The starting design is a 93-residue helical minibinder set against a hemin receptor from unclassified Betaproteobacteria. The target sequence may represent just one domain of that protein.

Target: MTPEQIDLVQRTWRAVLPVGDTAAELFYGKLFSLDPEVRRLFKNDMVDQGRNLTAMISVAVGALAKPERIRLAVRQLGERHAAYGVERRHFELVGVALIWTLEKCLGEAFTPDVKDAWRATYVFLTEAMLIGA

Starting design: MDEYDKLEDEFKKNRKTLFKIAKEQLKDLKKSYKKKNDDDDDDDEDDELYENKLDKLIRLFELFEKYDDDDDDDEADDIMDEIIELIFQLFVI

Predicted complex (target, then binder):
């Protein structure tokens, strides 16, 4: 990721956060529409799960300028997800749902550059998780 | 040089805002989670562990804000490492 891509991701995520509960609702709604069986992987109330998600994304996005500090923790997360039965195909569905959600929340601000920056972020995070698996 | 320094300042500003918002989201989560547990007849071990992680994480964000506001970058970075480690533990399907 370039410094410019990190800046785009941070600025656009800040723009989404005022509607963060709505964004999380959109994300999980899309995710479950893509694969209804994925719902079985979630233990929490979906509002609580949404707040957990937005907090985690905020930390990950906020720390993108220091990627080595993220990589170790994300590797450990990947190890736990593999133990819970989460597979590579689930990460692909998460990526699709995430991009769709950002497009809905940002509208015209979701330019091709912003989309590419978020794809690069998601690739970075999933590659680090899969190394841990 | 100046462009690189400006981006570094922007990254620090964005991180500060994003971490503050994450803290407020976790406070809301804690409040919601506690209400549901007060209504439940059973306390289980996973609920207590989860609440303990939320409490620790909220305190870490408060410490981070303090050190980051005071420009104690080494301490702020150490706290950031703990936040990152714990937030990803908390994000479990």

Residues below belong to the binder unless marked as the target's. Along helix 1, F11 rests on target P3, I6, D7 and A65, while L18, F19 and A22 cover a largely nonpolar patch around target A55, V59 and G62. Farther along, S32 and K36 meet target D48. Helix 2 sets F61 against target V59. Helix 3 pairs D77 and D81 with target R69 and gathers I87, F88 and F91 around target M56.

Every structure and every change in binding described here is computed, not measured. Each candidate is built from and compared with the working design, the best one so far.

What happens with F11->Y + F19->E + I93->H?

Result: Predicted affinity is much lower, and the starting design stays. Y11 keeps the old ring's contacts and adds a hydrogen bond to the backbone of target P3. However, E19 loses the packing on target V59 and G62, and H93 only grazes target L41 and F42. Trading nonpolar contacts for polar side chains is a likely cost.

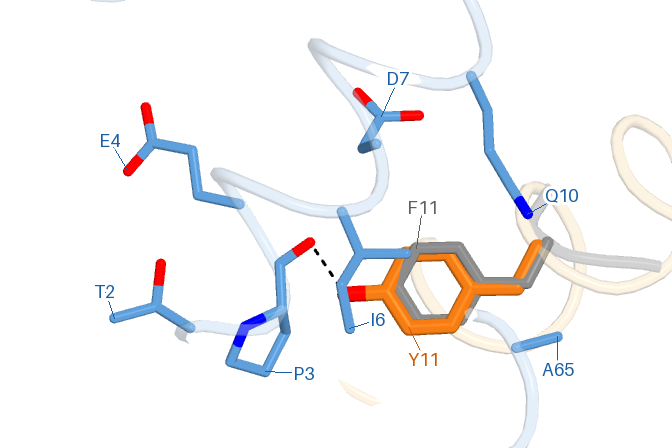
F11->Y beside target P3, I6, D7 and A65, with the old side chain gray, the new one orange and target residues blue. Only one of the repeated predictions is pictured each time, with dashes for its possible hydrogen bonds; the text follows the consensus of the predictions, so the two can differ.

How does R15->E + F19->I + I83->V fare?

Result: The calculation disfavors it. E15 removes a positive charge near target K66, which ought to ease repulsion, but I19 no longer reaches target G62. Both I19 and V83 still touch target V59, though these smaller side chains may cover it less fully.

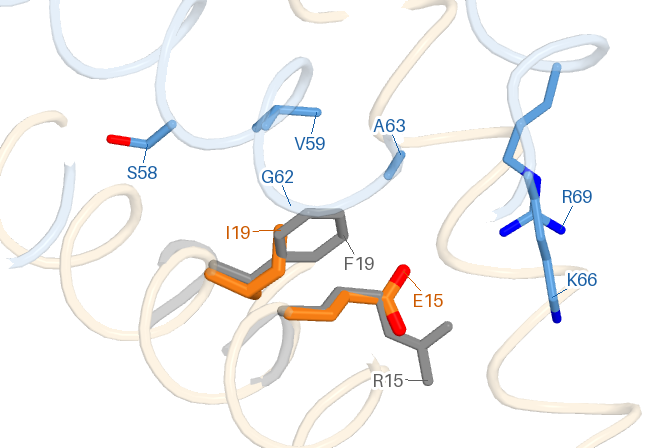
R15->E and F19->I near target V59, G62 and K66.

What comes of E10->I + N14->Q + V92->M?

Result: This candidate is far inferior by the score. In the working design, E10 forms a salt bridge with target R11, N14 hydrogen-bonds to target Q10 and R14, and V92 touches target Y84. The candidate cannot be placed reliably, so what replaces those contacts is unknown.

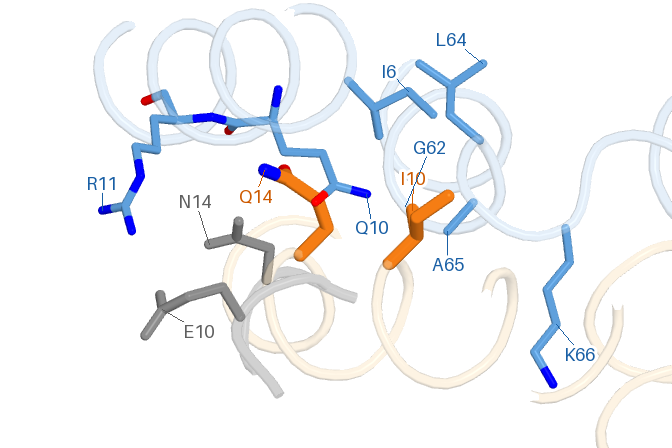
N14->Q and E10->I, overlaid on the working design's pose, with target I6, Q10 and R11.

Does E10->W + D46->Q + Q89->E help?

Result: It is strongly disfavored by the calculation. Tryptophan cannot supply the salt bridge that E10 makes with target R11, while D46 and Q89 have little contact to lose. With no dependable model of the complex, the cause stays open.

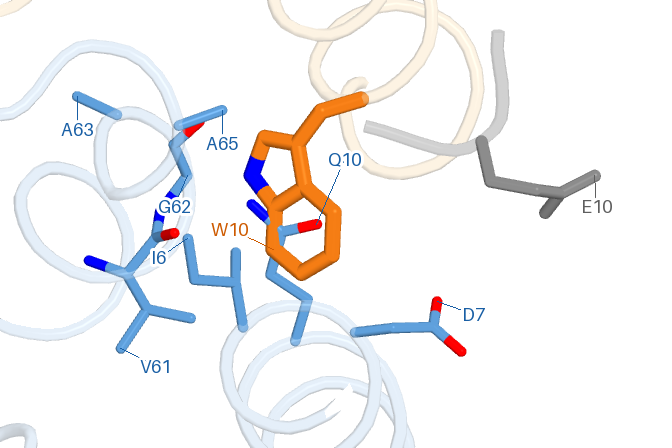
E10->W, overlaid on the working design's pose, with target I6, D7 and Q10.

What does R15->Q + D28->K + D81->L do?

Result: Predicted affinity is higher, and this becomes the working design. Q15 lies against target G62 and A65 without putting a positive charge beside target K66. L81 exchanges a salt bridge with target R69 for nonpolar contact with target A73, and F88 gains target Y84 and M129. These changes may outweigh the like charge that K28 brings near target R51, but no substitution can be credited alone.

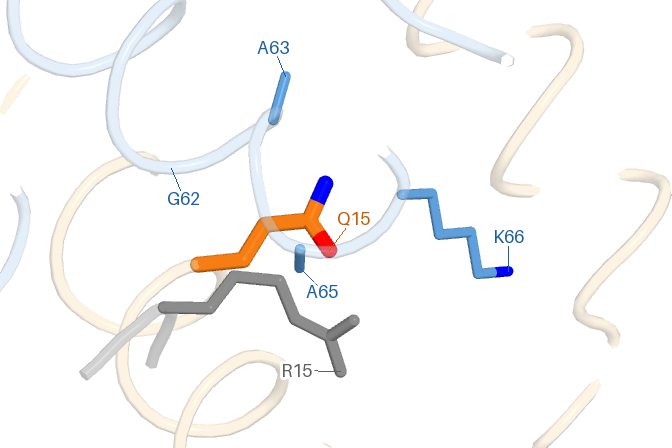
R15->Q beside target G62, A65 and K66.

How does N14->R + Q25->Y + E85->K compare?

Result: It is inferior by the score and is not kept. Binder R14 trades hydrogen bonds to target Q10 and R14 for a salt bridge with target D7, close to the positive target R11 and R14. Y25 leans on target R51, where glutamine makes a hydrogen bond. K85 reaches target A73 and Q76, and F91 loses target F42. These mixed changes single out no cause.

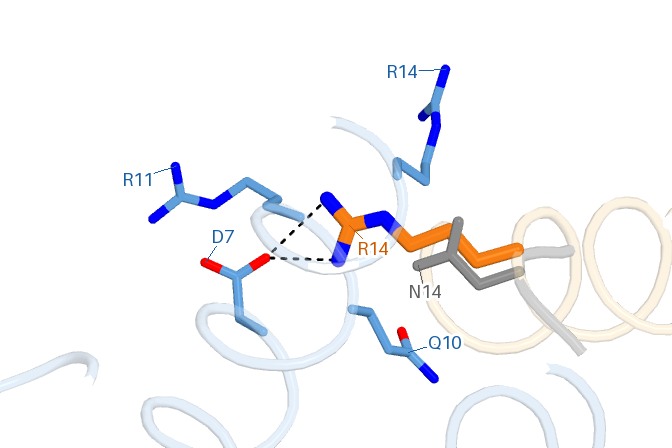
N14->R among target D7, Q10, R11 and R14.

What follows from D77->Y + L81->W + F91->Y?

Result: Predicted affinity is lower. Y77 gives up salt bridges to target K66 and R69, and W81 shifts from target A73 to R69. Y91 gains target L77 and H81 but loses target F42 and a backbone hydrogen bond to target Q49. Its hydroxyl may suit this mostly nonpolar site poorly.

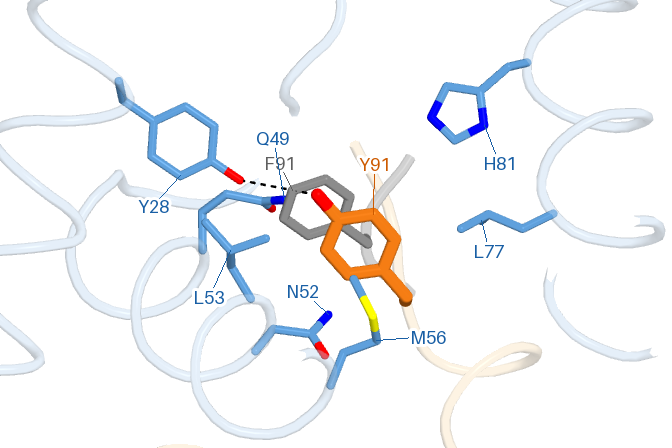
F91->Y among target N52, L53, M56, L77 and H81.

What is the effect of E10->F + L29->F + E85->N?

Result: The calculation disfavors it by a wide margin. Positions 10 and 85 only skim the target before and after. F29 keeps target D48 but leaves target R51 for N44 and N52, while L18 loses target R14 and F91 loses target F42. The bulkier ring may disturb how the binder sits.

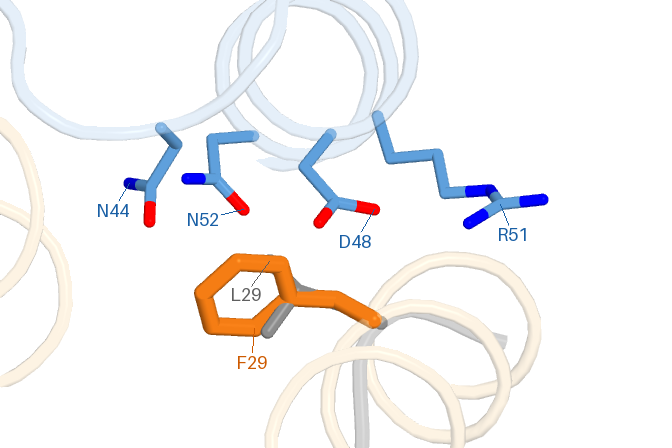
L29->F beside target N44, D48, R51 and N52.

And N14->D + L29->F + L90->S?

Result: Predicted affinity is far lower. No trustworthy pose emerges to show what becomes of the hydrogen bonds from N14 to target Q10 and R14. Sharing F29 with the previous candidate casts suspicion on that ring without isolating it.

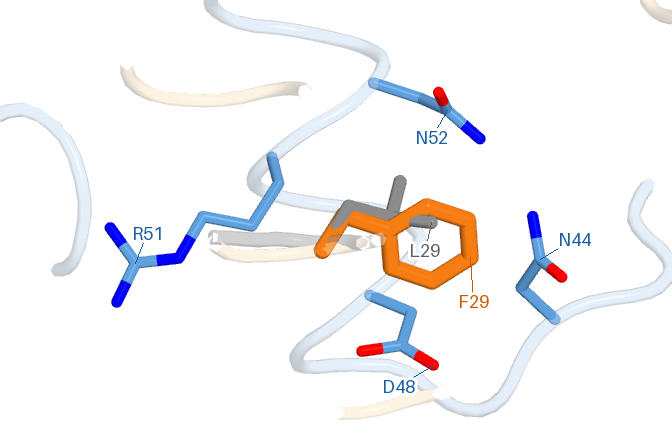
L29->F, overlaid on the working design's pose, with target D48, R51 and N52.

What happens with N14->R + Q25->Y + V92->M?

Result: The calculation favors it, and all three substitutions enter the working design. Binder R14 again pairs with target D7. Y25 now hydrogen-bonds to the backbone of target L17 and G20 while lying against target G20, R51 and T54, a site that suits a ring with a polar tip. M92 lets go of target Y84. The same substitutions at 14 and 25 are disfavored alongside E85->K, so K85 may hurt, M92 may help indirectly, or both.

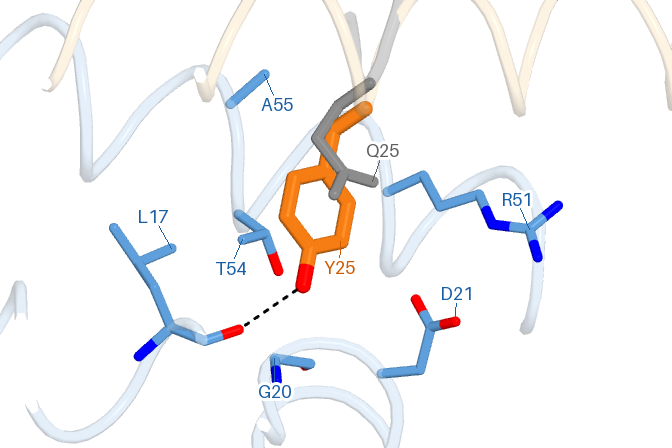
Q25->Y among target L17, G20, R51 and T54.

Does Y33->I + K36->R + D77->E make a difference?

Result: Predicted affinity is about the same, so the working design stands. R36 preserves the salt bridges to target D45 and D48, E77 pairs with target R69 as well as K66, and position 33 remains peripheral. Keeping the charges at 36 and 77 seems to keep their roles.

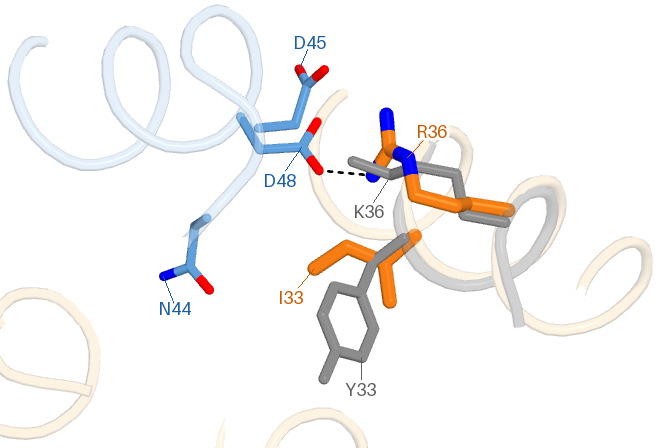
K36->R and Y33->I near target N44, D45 and D48.

How does F11->W + R14->G + I87->V fare?

Result: By the score it is inferior. W11 loses target D7 and Q10, G14 forfeits the salt bridge to target D7, and V87 holds target M56 but not A55. Any of these losses could matter, and glycine also tends to destabilize a helix.

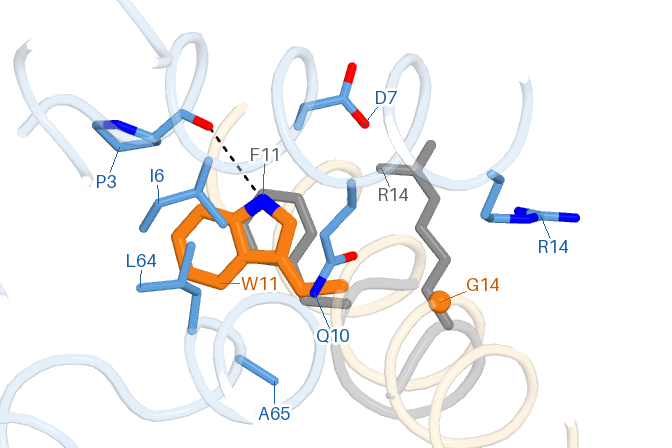
F11->W and R14->G with target P3, I6, D7, Q10 and A65.

What comes of L29->I + D77->Y + I84->V?

Result: The score is essentially level, and nothing is carried forward. I29 touches target D48, R51 and N52 just as leucine does, and position 84 stays loosely engaged. Y77 swaps the salt bridge with target K66 for packing against target R69, suggesting that this bridge is dispensable.

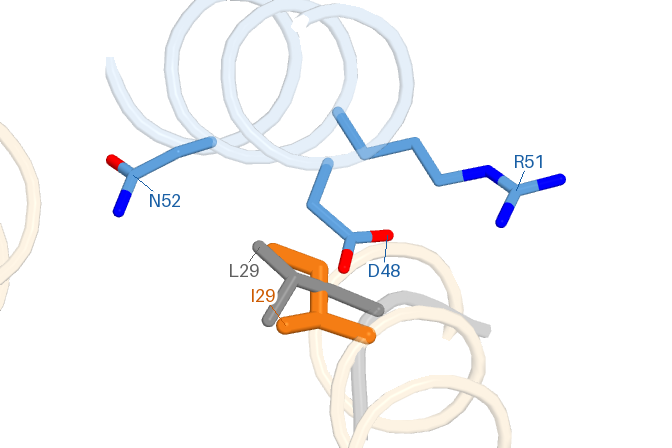
L29->I beside target D48, R51 and N52.

What does F11->L + L18->M + Q89->L do?

Result: It lowers predicted affinity. L11 falls short of target P3 and Q10, while M18 leaves target V61 and extends toward target W13, R14 and L17. Position 89 has little contact either way, so a poorer fit at 11 or 18 is the likelier explanation.

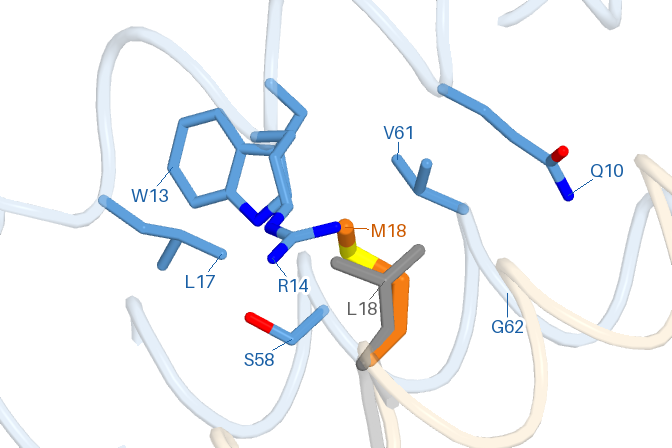
L18->M among target W13, R14, L17, V61 and G62.

How does K12->F + L26->M + Y50->R compare?

Result: The calculation has no clear preference, and the working design is retained. M26 covers target A55 as leucine does. Positions 12 and 50 hardly engage the target, which may explain why such different side chains are tolerated.

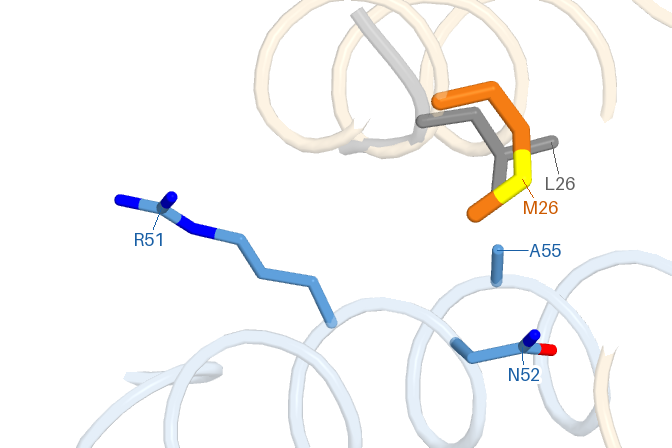
L26->M near target R51, N52 and A55.

Does Y33->T + D78->Q + E85->S help?

Result: This candidate is disfavored by the calculation. S85 hydrogen-bonds to target R80, whereas E85 both bonds to and rests on target H81. Positions 33 and 78 have little or no contact. Losing target H81 may matter, though Y25 also loses its bond to the backbone of target L17.

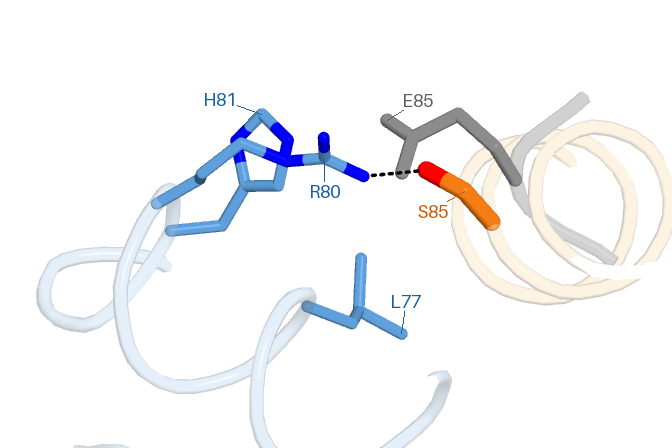
E85->S beside target L77, R80 and H81.

What is the effect of L18->I + F61->W + I83->V?

Result: Predicted affinity comes out lower. I18 moves off target V61 and G62 toward target Q10, L17 and S58, while W61 and V83 both stay on target V59. New salt bridges from D68 and D73 to target R69 apparently fail to offset the altered packing, including the loss of contact between A22 and target A55.

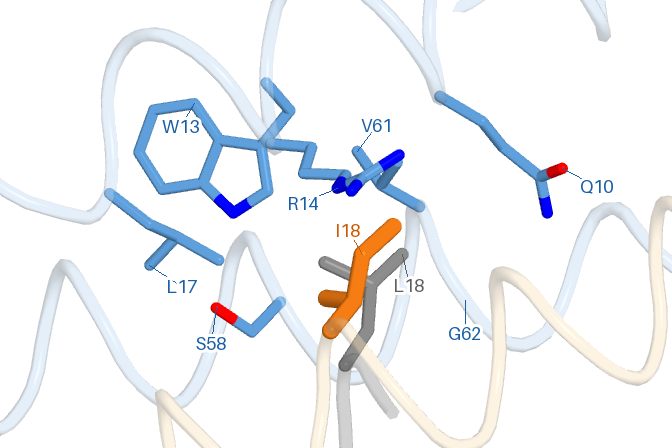
L18->I among target Q10, L17, S58, V61 and G62.

What follows from Q15->L + L18->K + Y25->V?

Result: It is greatly inferior by the score. Its placement is too uncertain to read contacts from. On chemical grounds, K18 would bring a charge to the nonpolar site at target V61 and G62, and V25 lacks the hydroxyl that bonds to the target backbone.

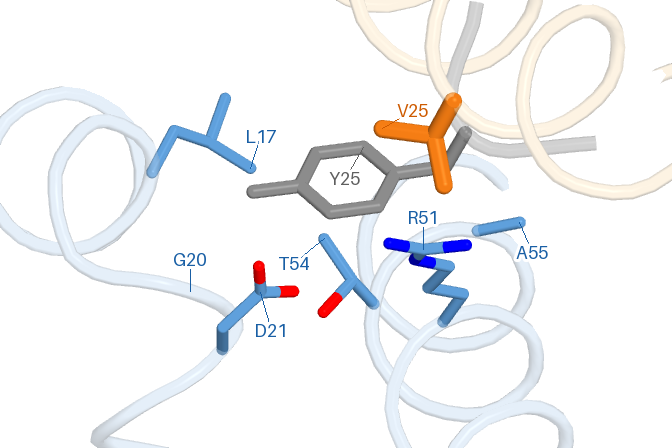
Y25->V, overlaid on the working design's pose, with target L17, G20, R51 and T54.

What happens with R14->H + I83->A + F88->I?

Result: The calculation strongly disfavors it. H14 replaces the salt bridge to target D7 with a hydrogen bond to target R14. A83 no longer reaches target V59, and I88 loses target M129 while picking up target M56 and A73. Shrinking these nonpolar side chains plausibly loosens the fit of helix 3.

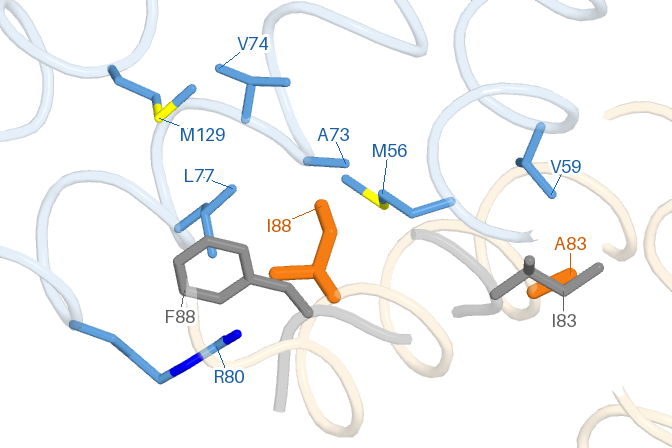
F88->I and I83->A with target M56, V59, A73, L77 and M129.

The best design overall carries N14->R + R15->Q + Q25->Y + D28->K + D81->L + V92->M. Its predicted affinity is higher than the starting design's, and its interface is modelled with confidence.

Final design: MDEYDKLEDEFKKRQKTLFKIAKEYLKKLKKSYKKKNDDDDDDDEDDELYENKLDKLIRLFELFEKYDDDDDDDEADDIMLEIIELIFQLFMI

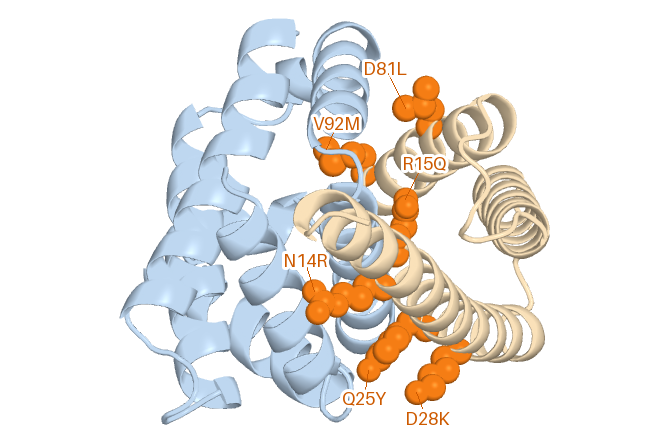
The whole final complex, with the target pale blue, the binder pale orange and side chains that differ from the start as orange spheres.

For this target, the predictions favor a closely fitted nonpolar face with polar contacts around it. On helix 1, that means F11 against target P3, I6 and A65, with L18 and F19 over target V59, V61 and G62. On helix 3, it means I83 on target V59, I87 on target A55 and M56, F88 on target L77 and M129, and F91 among target F42, L53 and M56.

Around that core, the favored combinations put arginine at 14 near target D7, neutral glutamine at 15, leucine at 81 on target A73, and tyrosine at 25 within reach of the target backbone. Lysine or arginine at 36 complements target D45 and D48, leucine or isoleucine fits at 29, and glutamate at 85 meets target H81. Positions 12, 26, 50 and 77 appear more forgiving.

The predictions argue against charges at 18 or 19, smaller side chains at 83, 87 or 88, phenylalanine at 29, and the tested replacements for F11, L18, F19, E85 and F91. Every candidate that replaces E10 is also strongly disfavored, although E10 is not a steady contact in the final complex. Because substitutions always come in groups, each of these preferences remains an inference.